# Reading a minibinder interface on the copper chaperone PCu(A)C

The binder covers a methionine-rich stretch of β-strands and the neighboring loops on PCu(A)C, a copper chaperone from Pseudomonadota. The binder itself is a 91-residue miniprotein.

Target sequence: MNLRSPSLATLALLLSSAALAHDYRAGDIRIDHPYARATVAGQTSGSAYFTMENTGRQGDALIAVQSPAAKSAEIHTMSMTADHVMRMREVDSIELKAQETVKMLPGEGYHIMLIGLTAPLKAGDKLPLALTFRKAGKANVTVAVEAGKAGAAEAKPNEHHQH

Starting binder: QVNLDPKNLEYKMPKNLFKPGEKESQKLLNELIDMFLGLEVDPLDWFHLQQFIEKIKKMSEKERIKALKEFLKLYKEKYKEKIEEKKRRQQ

A model of the two together, with the target as the first chain:
Amino acid sequence: MNLRSPSLATLALLLSSAALAHDYRAGDIRIDHPYARATVAGQTSGSAYFTMENTGRQGDALIAVQSPAAKSAEIHTMSMTADHVMRMREVDSIELKAQETVKMLPGEGYHIMLIGLTAPLKAGDKLPLALTFRKAGKANVTVAVEAGKAGAAEAKPNEHHQH
Amino acid sequence: QVNLDPKNLEYKMPKNLFKPGEKESQKLLNELIDMFLGLEVDPLDWFHLQQFIEKIKKMSEKERIKALKEFLKLYKEKYKEKIEEKKRRQQ
Repeated sequence: MNLRSPSLATLALLLSSAALAHDYRAGDIRIDHPYARATVAGQTSGSAYFTMENTGRQGDALIAVQSPAAKSAEIHTMSMTADHVMRMREVDSIELKAQETVKMLPGEGYHIMLIGLTAPLKAGDKLPLALTFRKAGKANVTVAVEAGKAGAAEAKPNEHHQH
Repeated sequence: QVNLDPKNLEYKMPKNLFKPGEKESQKLLNELIDMFLGLEVDPLDWFHLQQFIEKIKKMSEKERIKALKEFLKLYKEKYKEKIEEKKRRQQ
């Protein structure tokens, strides 16, 4: 066995740089895969999504979102009734129980609404998003704008989102 | 029935929105709504559809037809892969 083949391959498997590129933290809260959908011509609102994991032993909550890319950012829920009534409302927070993971996906459930965008969001763009947690404090993430291709296999909404 | 509270929005997709003589607008709007319902689109796109519908209510029939065709074109392009996937599954 040659030292050049397997040793260099295993050394390259130190993927710490790739993990750092996809992972954000505020205290015990992990924030994963922050993304936004590209806007269509004439749209002045955008949406952002991410996964939050509370790795701690105490509850926390996402209580505020801000971005210089928009006049305001709001935490919303969306649902659709069987007879096609769309319901959307702002919520004050997303609760994060100890050891809980909350995943935001397009469709029903939580999303971040970016209201009054300063410019259209185009695939490949990046925008800053400031998250404020009740206990963990602030985290700054960079949101990647995606083309909106349906890549999420999980279509199930998170439970207990309605208030 | 639309809830007018800006932080608590309830929106029912309109039926028979336009006058009987505005057949083309009604046809295009129904096509647009059916496309959105069939594709399970993003929450943001539902919000934009609602804003668009309220905007076109105030347009002339000629302007409305143009706006509906443009809106349909944009969203058919955005969702073209889902549209193609759905067609394959129906065959």

Every structure and verdict here comes from a prediction of the interface, and none from a measurement of binding. Each trial mutates the reference, meaning the best design so far, and is judged against it. Residues belong to the binder unless identified as the target's.

## Trial 1

Q: Asp45 in helix 2 grazes target Gln43, while Tyr75 in helix 3 rests on target Val40 and hydrogen-bonds to target Gln43. How do Asp45→Leu and Tyr75→Arg fare together?

A: The pair is strongly disfavored by the calculation and is dropped. No reliable binding pose emerges. Placing a charge beside a hydrophobic valine may be costly, but either mutation could be responsible.

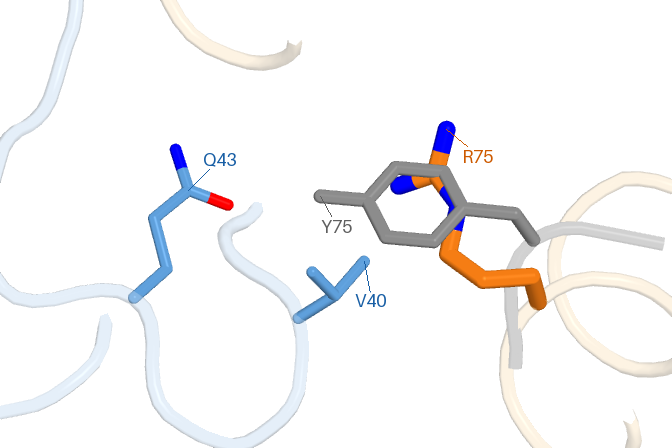
Tyr75→Arg beside target Val40 and Gln43, with the old side chain gray, the new one orange and target residues blue. Only one of the repeated predictions is pictured each time, with dashes for its possible hydrogen bonds; the text goes by what most predictions agree on, which may be fewer bonds.

## Trial 2

Q: On the binder's strand, Glu10 contacts target Val85 and forms a salt bridge with target Arg87, and Tyr11 pairs its backbone with target Met86. Glu81 in helix 3 brushes target Lys149. What follows from Glu10→Pro, Tyr11→Phe and Glu81→Ala?

A: The set is computed to be highly unfavorable, so the reference stands. The binder's placement becomes uncertain. Proline lacks both the charge and the backbone NH of glutamate and could disrupt strand pairing, though its effect is not isolated.

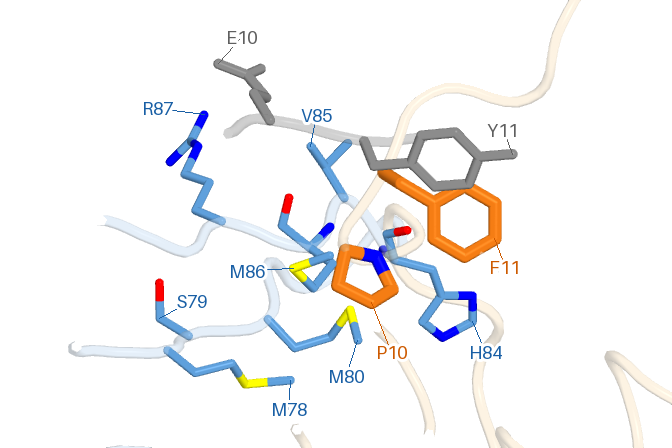
Glu10→Pro and Tyr11→Phe, overlaid on the earlier pose, near target Val85, Met86 and Arg87.

## Trial 3

Q: Leu74 in helix 3 lies against target Val40, and Glu81 sits just within reach of target Lys149. What do Leu74→Phe and Glu81→Val do?

A: They are disfavored by the calculation and are not kept. Without a dependable pose, the contacts cannot show whether the added bulk or the lost charge matters.

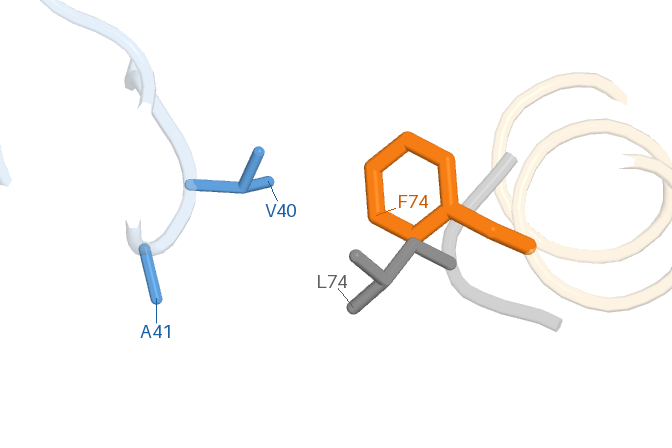
Leu74→Phe beside target Val40 and Ala41.

## Trial 4

Q: Leu9, on the strand, touches target Met86 and pairs its backbone with target Met88. How does Leu9→Tyr compare?

A: It is computed to be about neutral, and leucine stays. Tyrosine preserves these interactions and adds packing against target Met88. Elsewhere, Lys78 reaches target Val40, and Asp45 replaces His48 in hydrogen bonding to target Gln43. The methionines, being flexible, apparently accommodate a ring.

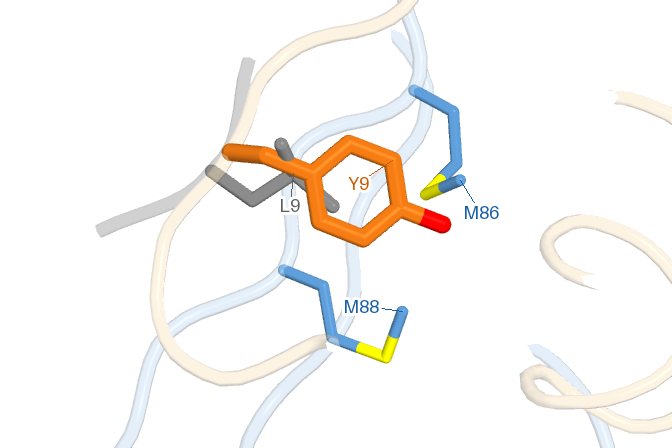
Leu9→Tyr with target Met86 and Met88.

## Trial 5

Q: Pro43, at the start of helix 2, contacts target Met78, Pro106, Gly107 and His111. What is the effect of Pro43→Leu?

A: Strongly favored by the calculation, this variant becomes the reference. Leucine touches target Met78, Ser79, Met80, Gly107 and Glu108, and forms a backbone hydrogen bond with target Pro106. Pro6 and Leu9 gain packing with target Met88, while Leu44 trades target Ser45 for target Met113. A freed backbone NH and a longer nonpolar side chain plausibly help in this particular setting.

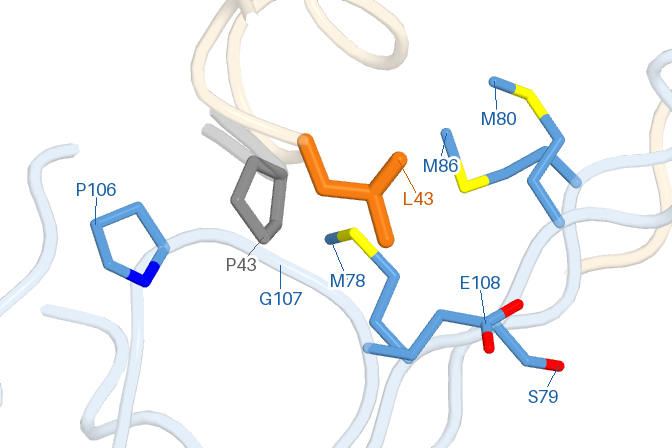
Pro43→Leu among target Met78, Ser79, Met80, Pro106, Gly107 and Glu108.

## Trial 6

Q: In helix 3, Tyr79 and Lys82 only skim target Gly148 and Gly151, respectively. How are Tyr79→Leu and Lys82→Val judged?

A: They are computed to be very unfavorable and are discarded. The complex is no longer modelled with confidence. Such slight original contacts do not explain so large a loss.

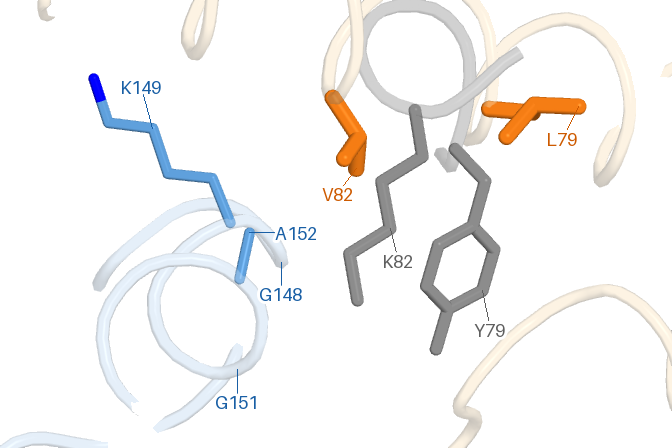
Tyr79→Leu and Lys82→Val, overlaid on the earlier pose, near target Gly148, Lys149 and Gly151.

## Trial 7

Q: Leu9 now lies against target Met86 and Met88. What happens with Leu9→Val?

A: Valine is disfavored by the calculation, so leucine remains. The backbone bond to target Met88 survives, but packing with those methionines disappears, and Pro6 loses target His76 and Met88. A short, β-branched side chain probably cannot reach as leucine and tyrosine do.

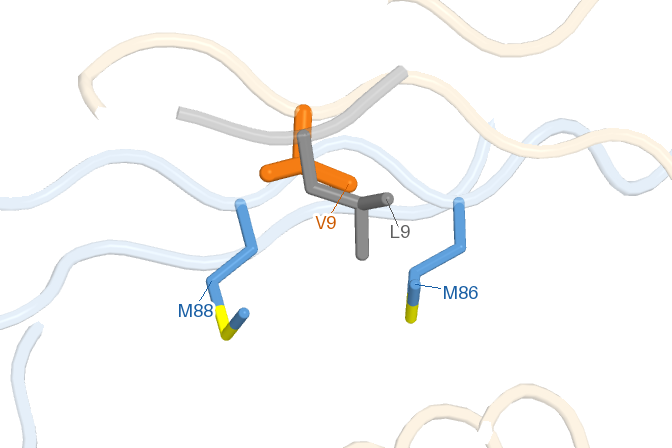
Leu9→Val with target Met86 and Met88.

## Trial 8

Q: Glu10 contacts target Val85 and Arg87, Phe47 in helix 2 nestles among target Met86, Met88 and Met113, and Tyr79 grazes target Gly148. What comes of Glu10→Gln, Phe47→Leu and Tyr79→Met?

A: The combination is heavily disfavored by the calculation and is set aside. No trustworthy pose results. Losing the salt bridge to target Arg87 or the aromatic ring among the methionines could matter, as could the change at position 79.

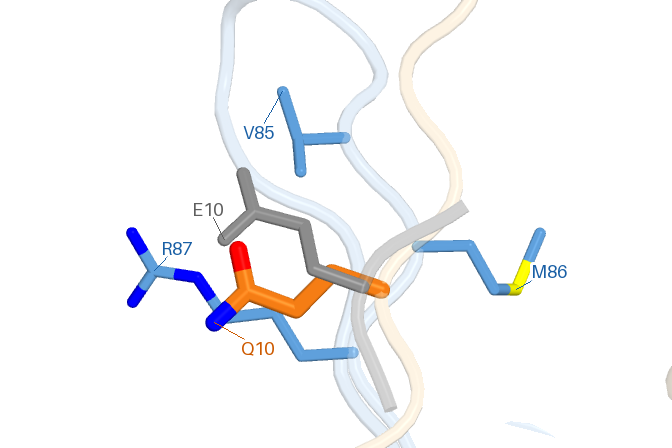
Glu10→Gln near target Val85, Met86 and Arg87.

## Trial 9

Q: Leu9 contacts target Met86 and Met88, and Leu74 currently touches target Ala41. How do Leu9→Ile and Leu74→Arg perform?

A: The pair is computed to be strongly unfavorable, leaving the reference unchanged. Isoleucine, β-branched like valine, keeps the backbone bond but loses the methionine packing. Arg74 lies against target Val40. Both the branching and the charge on a nonpolar patch may contribute.

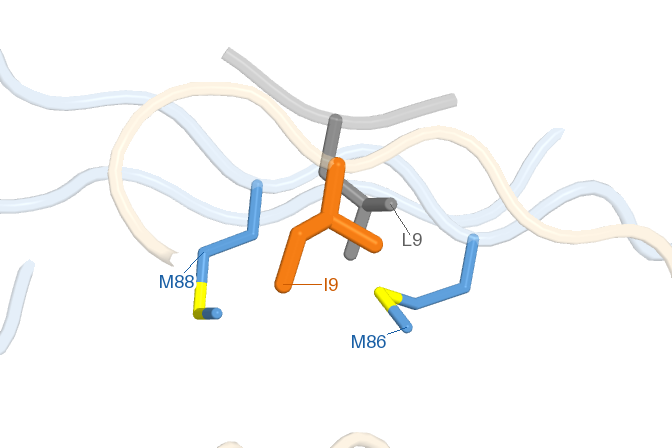
Leu9→Ile with target Met86 and Met88.

## Trial 10

Q: Tyr75 rests on target Val40. What does Tyr75→Ile do alone?

A: It is strongly disfavored by the calculation, and tyrosine is retained. The binder cannot be placed reliably. Hydrophobicity alone seems insufficient here, so the ring's shape or its hydroxyl may matter, which would also fit trial 1.

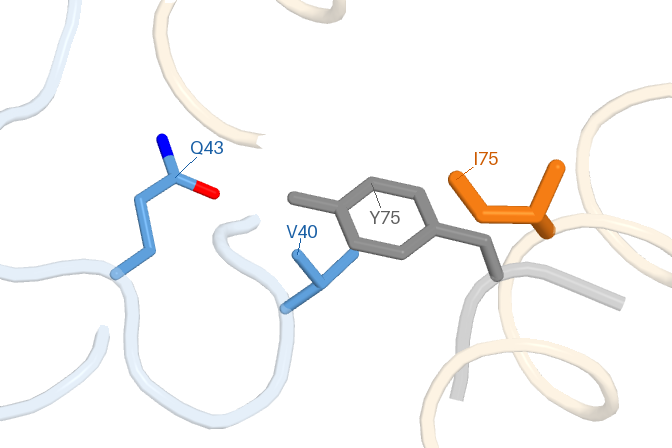
Tyr75→Ile beside target Val40 and Gln43.

## Trial 11

Q: Tyr11 pairs its backbone with target Met86, and Leu44 in helix 2 contacts target Gly46, Ser47 and Met113. What results from Tyr11→Trp and Leu44→Ala?

A: The pair is computed to be highly favorable, and both mutations enter the reference. Trp11 keeps the same backbone bond. Ala44 touches target Ser45, Gly46 and Met113, and its backbone hydrogen-bonds to target Gln43 and Ser47. Met13 gains contact with target Met80 and a backbone bond to target His84. The smaller alanine may let the helix sit closer, although this trial cannot divide the credit.

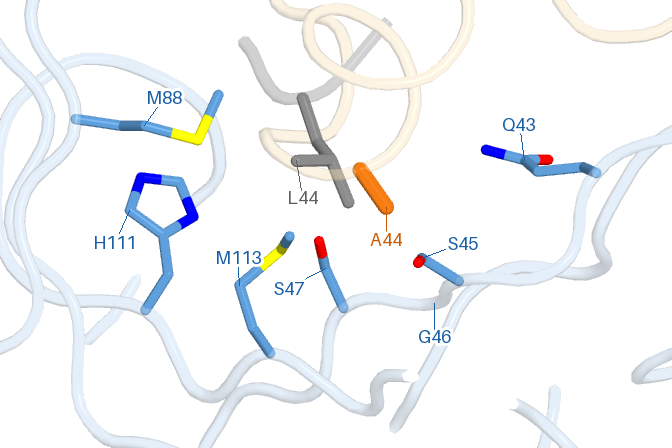
Leu44→Ala among target Gln43, Ser45, Gly46, Ser47 and Met113.

## Trial 12

Q: Leu43 now contacts target His76, Met78, Met88, His111 and Met113, and its backbone bonds to target Ser47. How does the reversal Leu43→Pro fare?

A: The calculation is essentially indifferent, and the reference keeps leucine. Proline touches target Met78 and His111. Leu9 and Phe47 lose packing with target Met88, while Leu9 and Trp11 gain it with target Met86. Leucine's earlier advantage seems to depend on context, perhaps on a bulky neighbor at position 44.

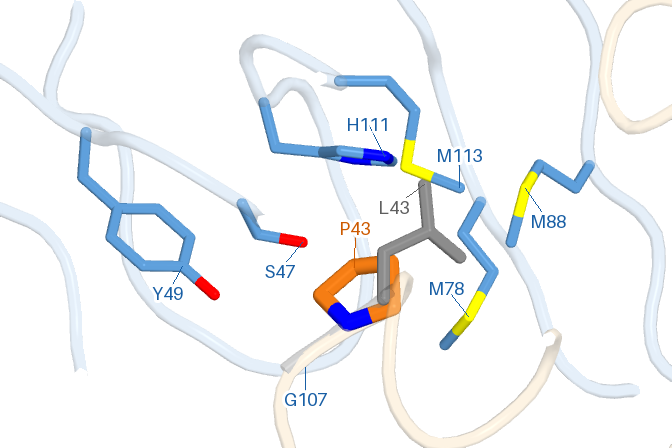
Leu43→Pro among target Ser47, Met78, Met88, His111 and Met113.

## Trial 13

Q: Leu74 spans target Val40 and Ala41. What does Leu74→Phe do by itself?

A: It is computed to make little difference and is not adopted. Phenylalanine covers the same residues, suggesting that either nonpolar side chain serves. This points toward Glu81→Val as the liability in trial 3, though the surrounding design has since changed.

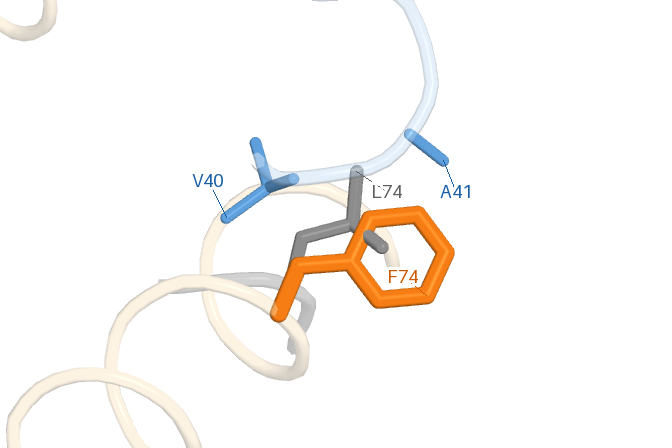
Leu74→Phe with target Val40 and Ala41.

## Trial 14

Q: Trp11 pairs with target Met86, Leu43 has the contacts described in trial 12, and Gln50 in helix 2 has no consistent target partner. What follows from Trp11→Tyr, Leu43→Pro and Gln50→Ile?

A: The set is favored by the calculation and becomes the reference. Tyr11 keeps the backbone pairing, Pro43 touches target Met78 and His111, and Ile50 just reaches target Met86. Val41 gains a backbone bond to target Gly107, and Leu37 meets target Met80. Isoleucine may suit the nonpolar surroundings, but its contact is slight and its effect is not isolated.

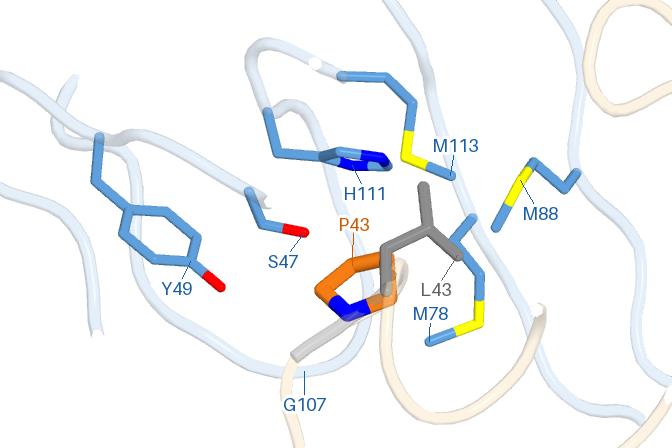
Leu43→Pro near target Met78, Gly107 and His111.

## Trial 15

Q: The loop residue Glu40 hydrogen-bonds through its backbone to target Arg37, and Trp46 in helix 2 lies against target Met78, Met80 and Met86. How do Glu40→Asp and Trp46→Tyr compare?

A: The pair is computed to be roughly neutral, so the reference holds. Both new residues keep the old contacts, probably because a backbone bond depends little on side-chain length and either ring suits the methionines.

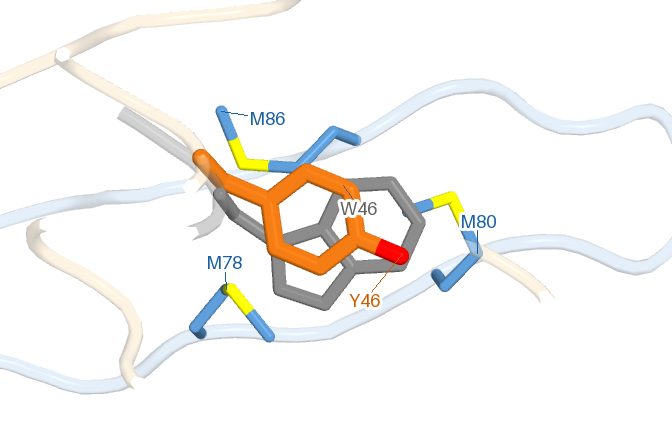
Trp46→Tyr with target Met78, Met80 and Met86.

## What this target wants

The best design overall comes from trial 14: QVNLDPKNLEYKMPKNLFKPGEKESQKLLNELIDMFLGLEVDPADWFHLIQFIEKIKKMSEKERIKALKEFLKLYKEKYKEKIEEKKRRQQ

It differs from the start only by Leu44→Ala and Gln50→Ile, yet it is strongly favored over it by the calculation, and its interface is predicted with confidence.

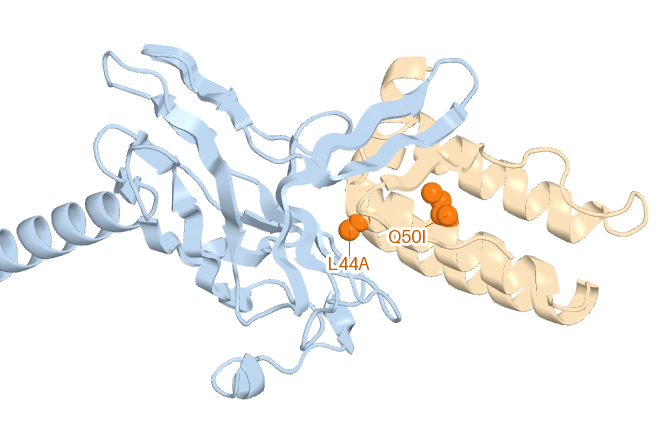
The final complex, with the target pale blue, the binder pale orange and side chains that differ from the start as orange spheres.

The predictions favor a binder strand and adjoining loops whose backbone at positions 7, 9, 11 and 13 pairs with target Glu90, Met88, Met86 and His84. Complementary charges accompany it: Lys7 meets target Glu74 and Glu90, Glu10 meets target Arg87, and Lys12 meets target Asp83. Position 9 does best with leucine or tyrosine reaching the methionines.

In helix 2, the favored design has a small alanine at 44, aromatic rings at 46 and 47 against target methionines, and isoleucine at 50. With Ala44 present, position 43 accepts proline or leucine. In helix 3, the predictions favor leucine or phenylalanine at 74 and tyrosine at 75, covering target Val40 and Ala41.

The clearest things to avoid are valine at 9 and isoleucine at 75. Isoleucine at 9, proline in the strand, arginine at 74 or 75, and replacements of Glu10, Asp45, Phe47, Tyr79, Glu81 or Lys82 also warrant caution, though each is tested and disfavored only in combination.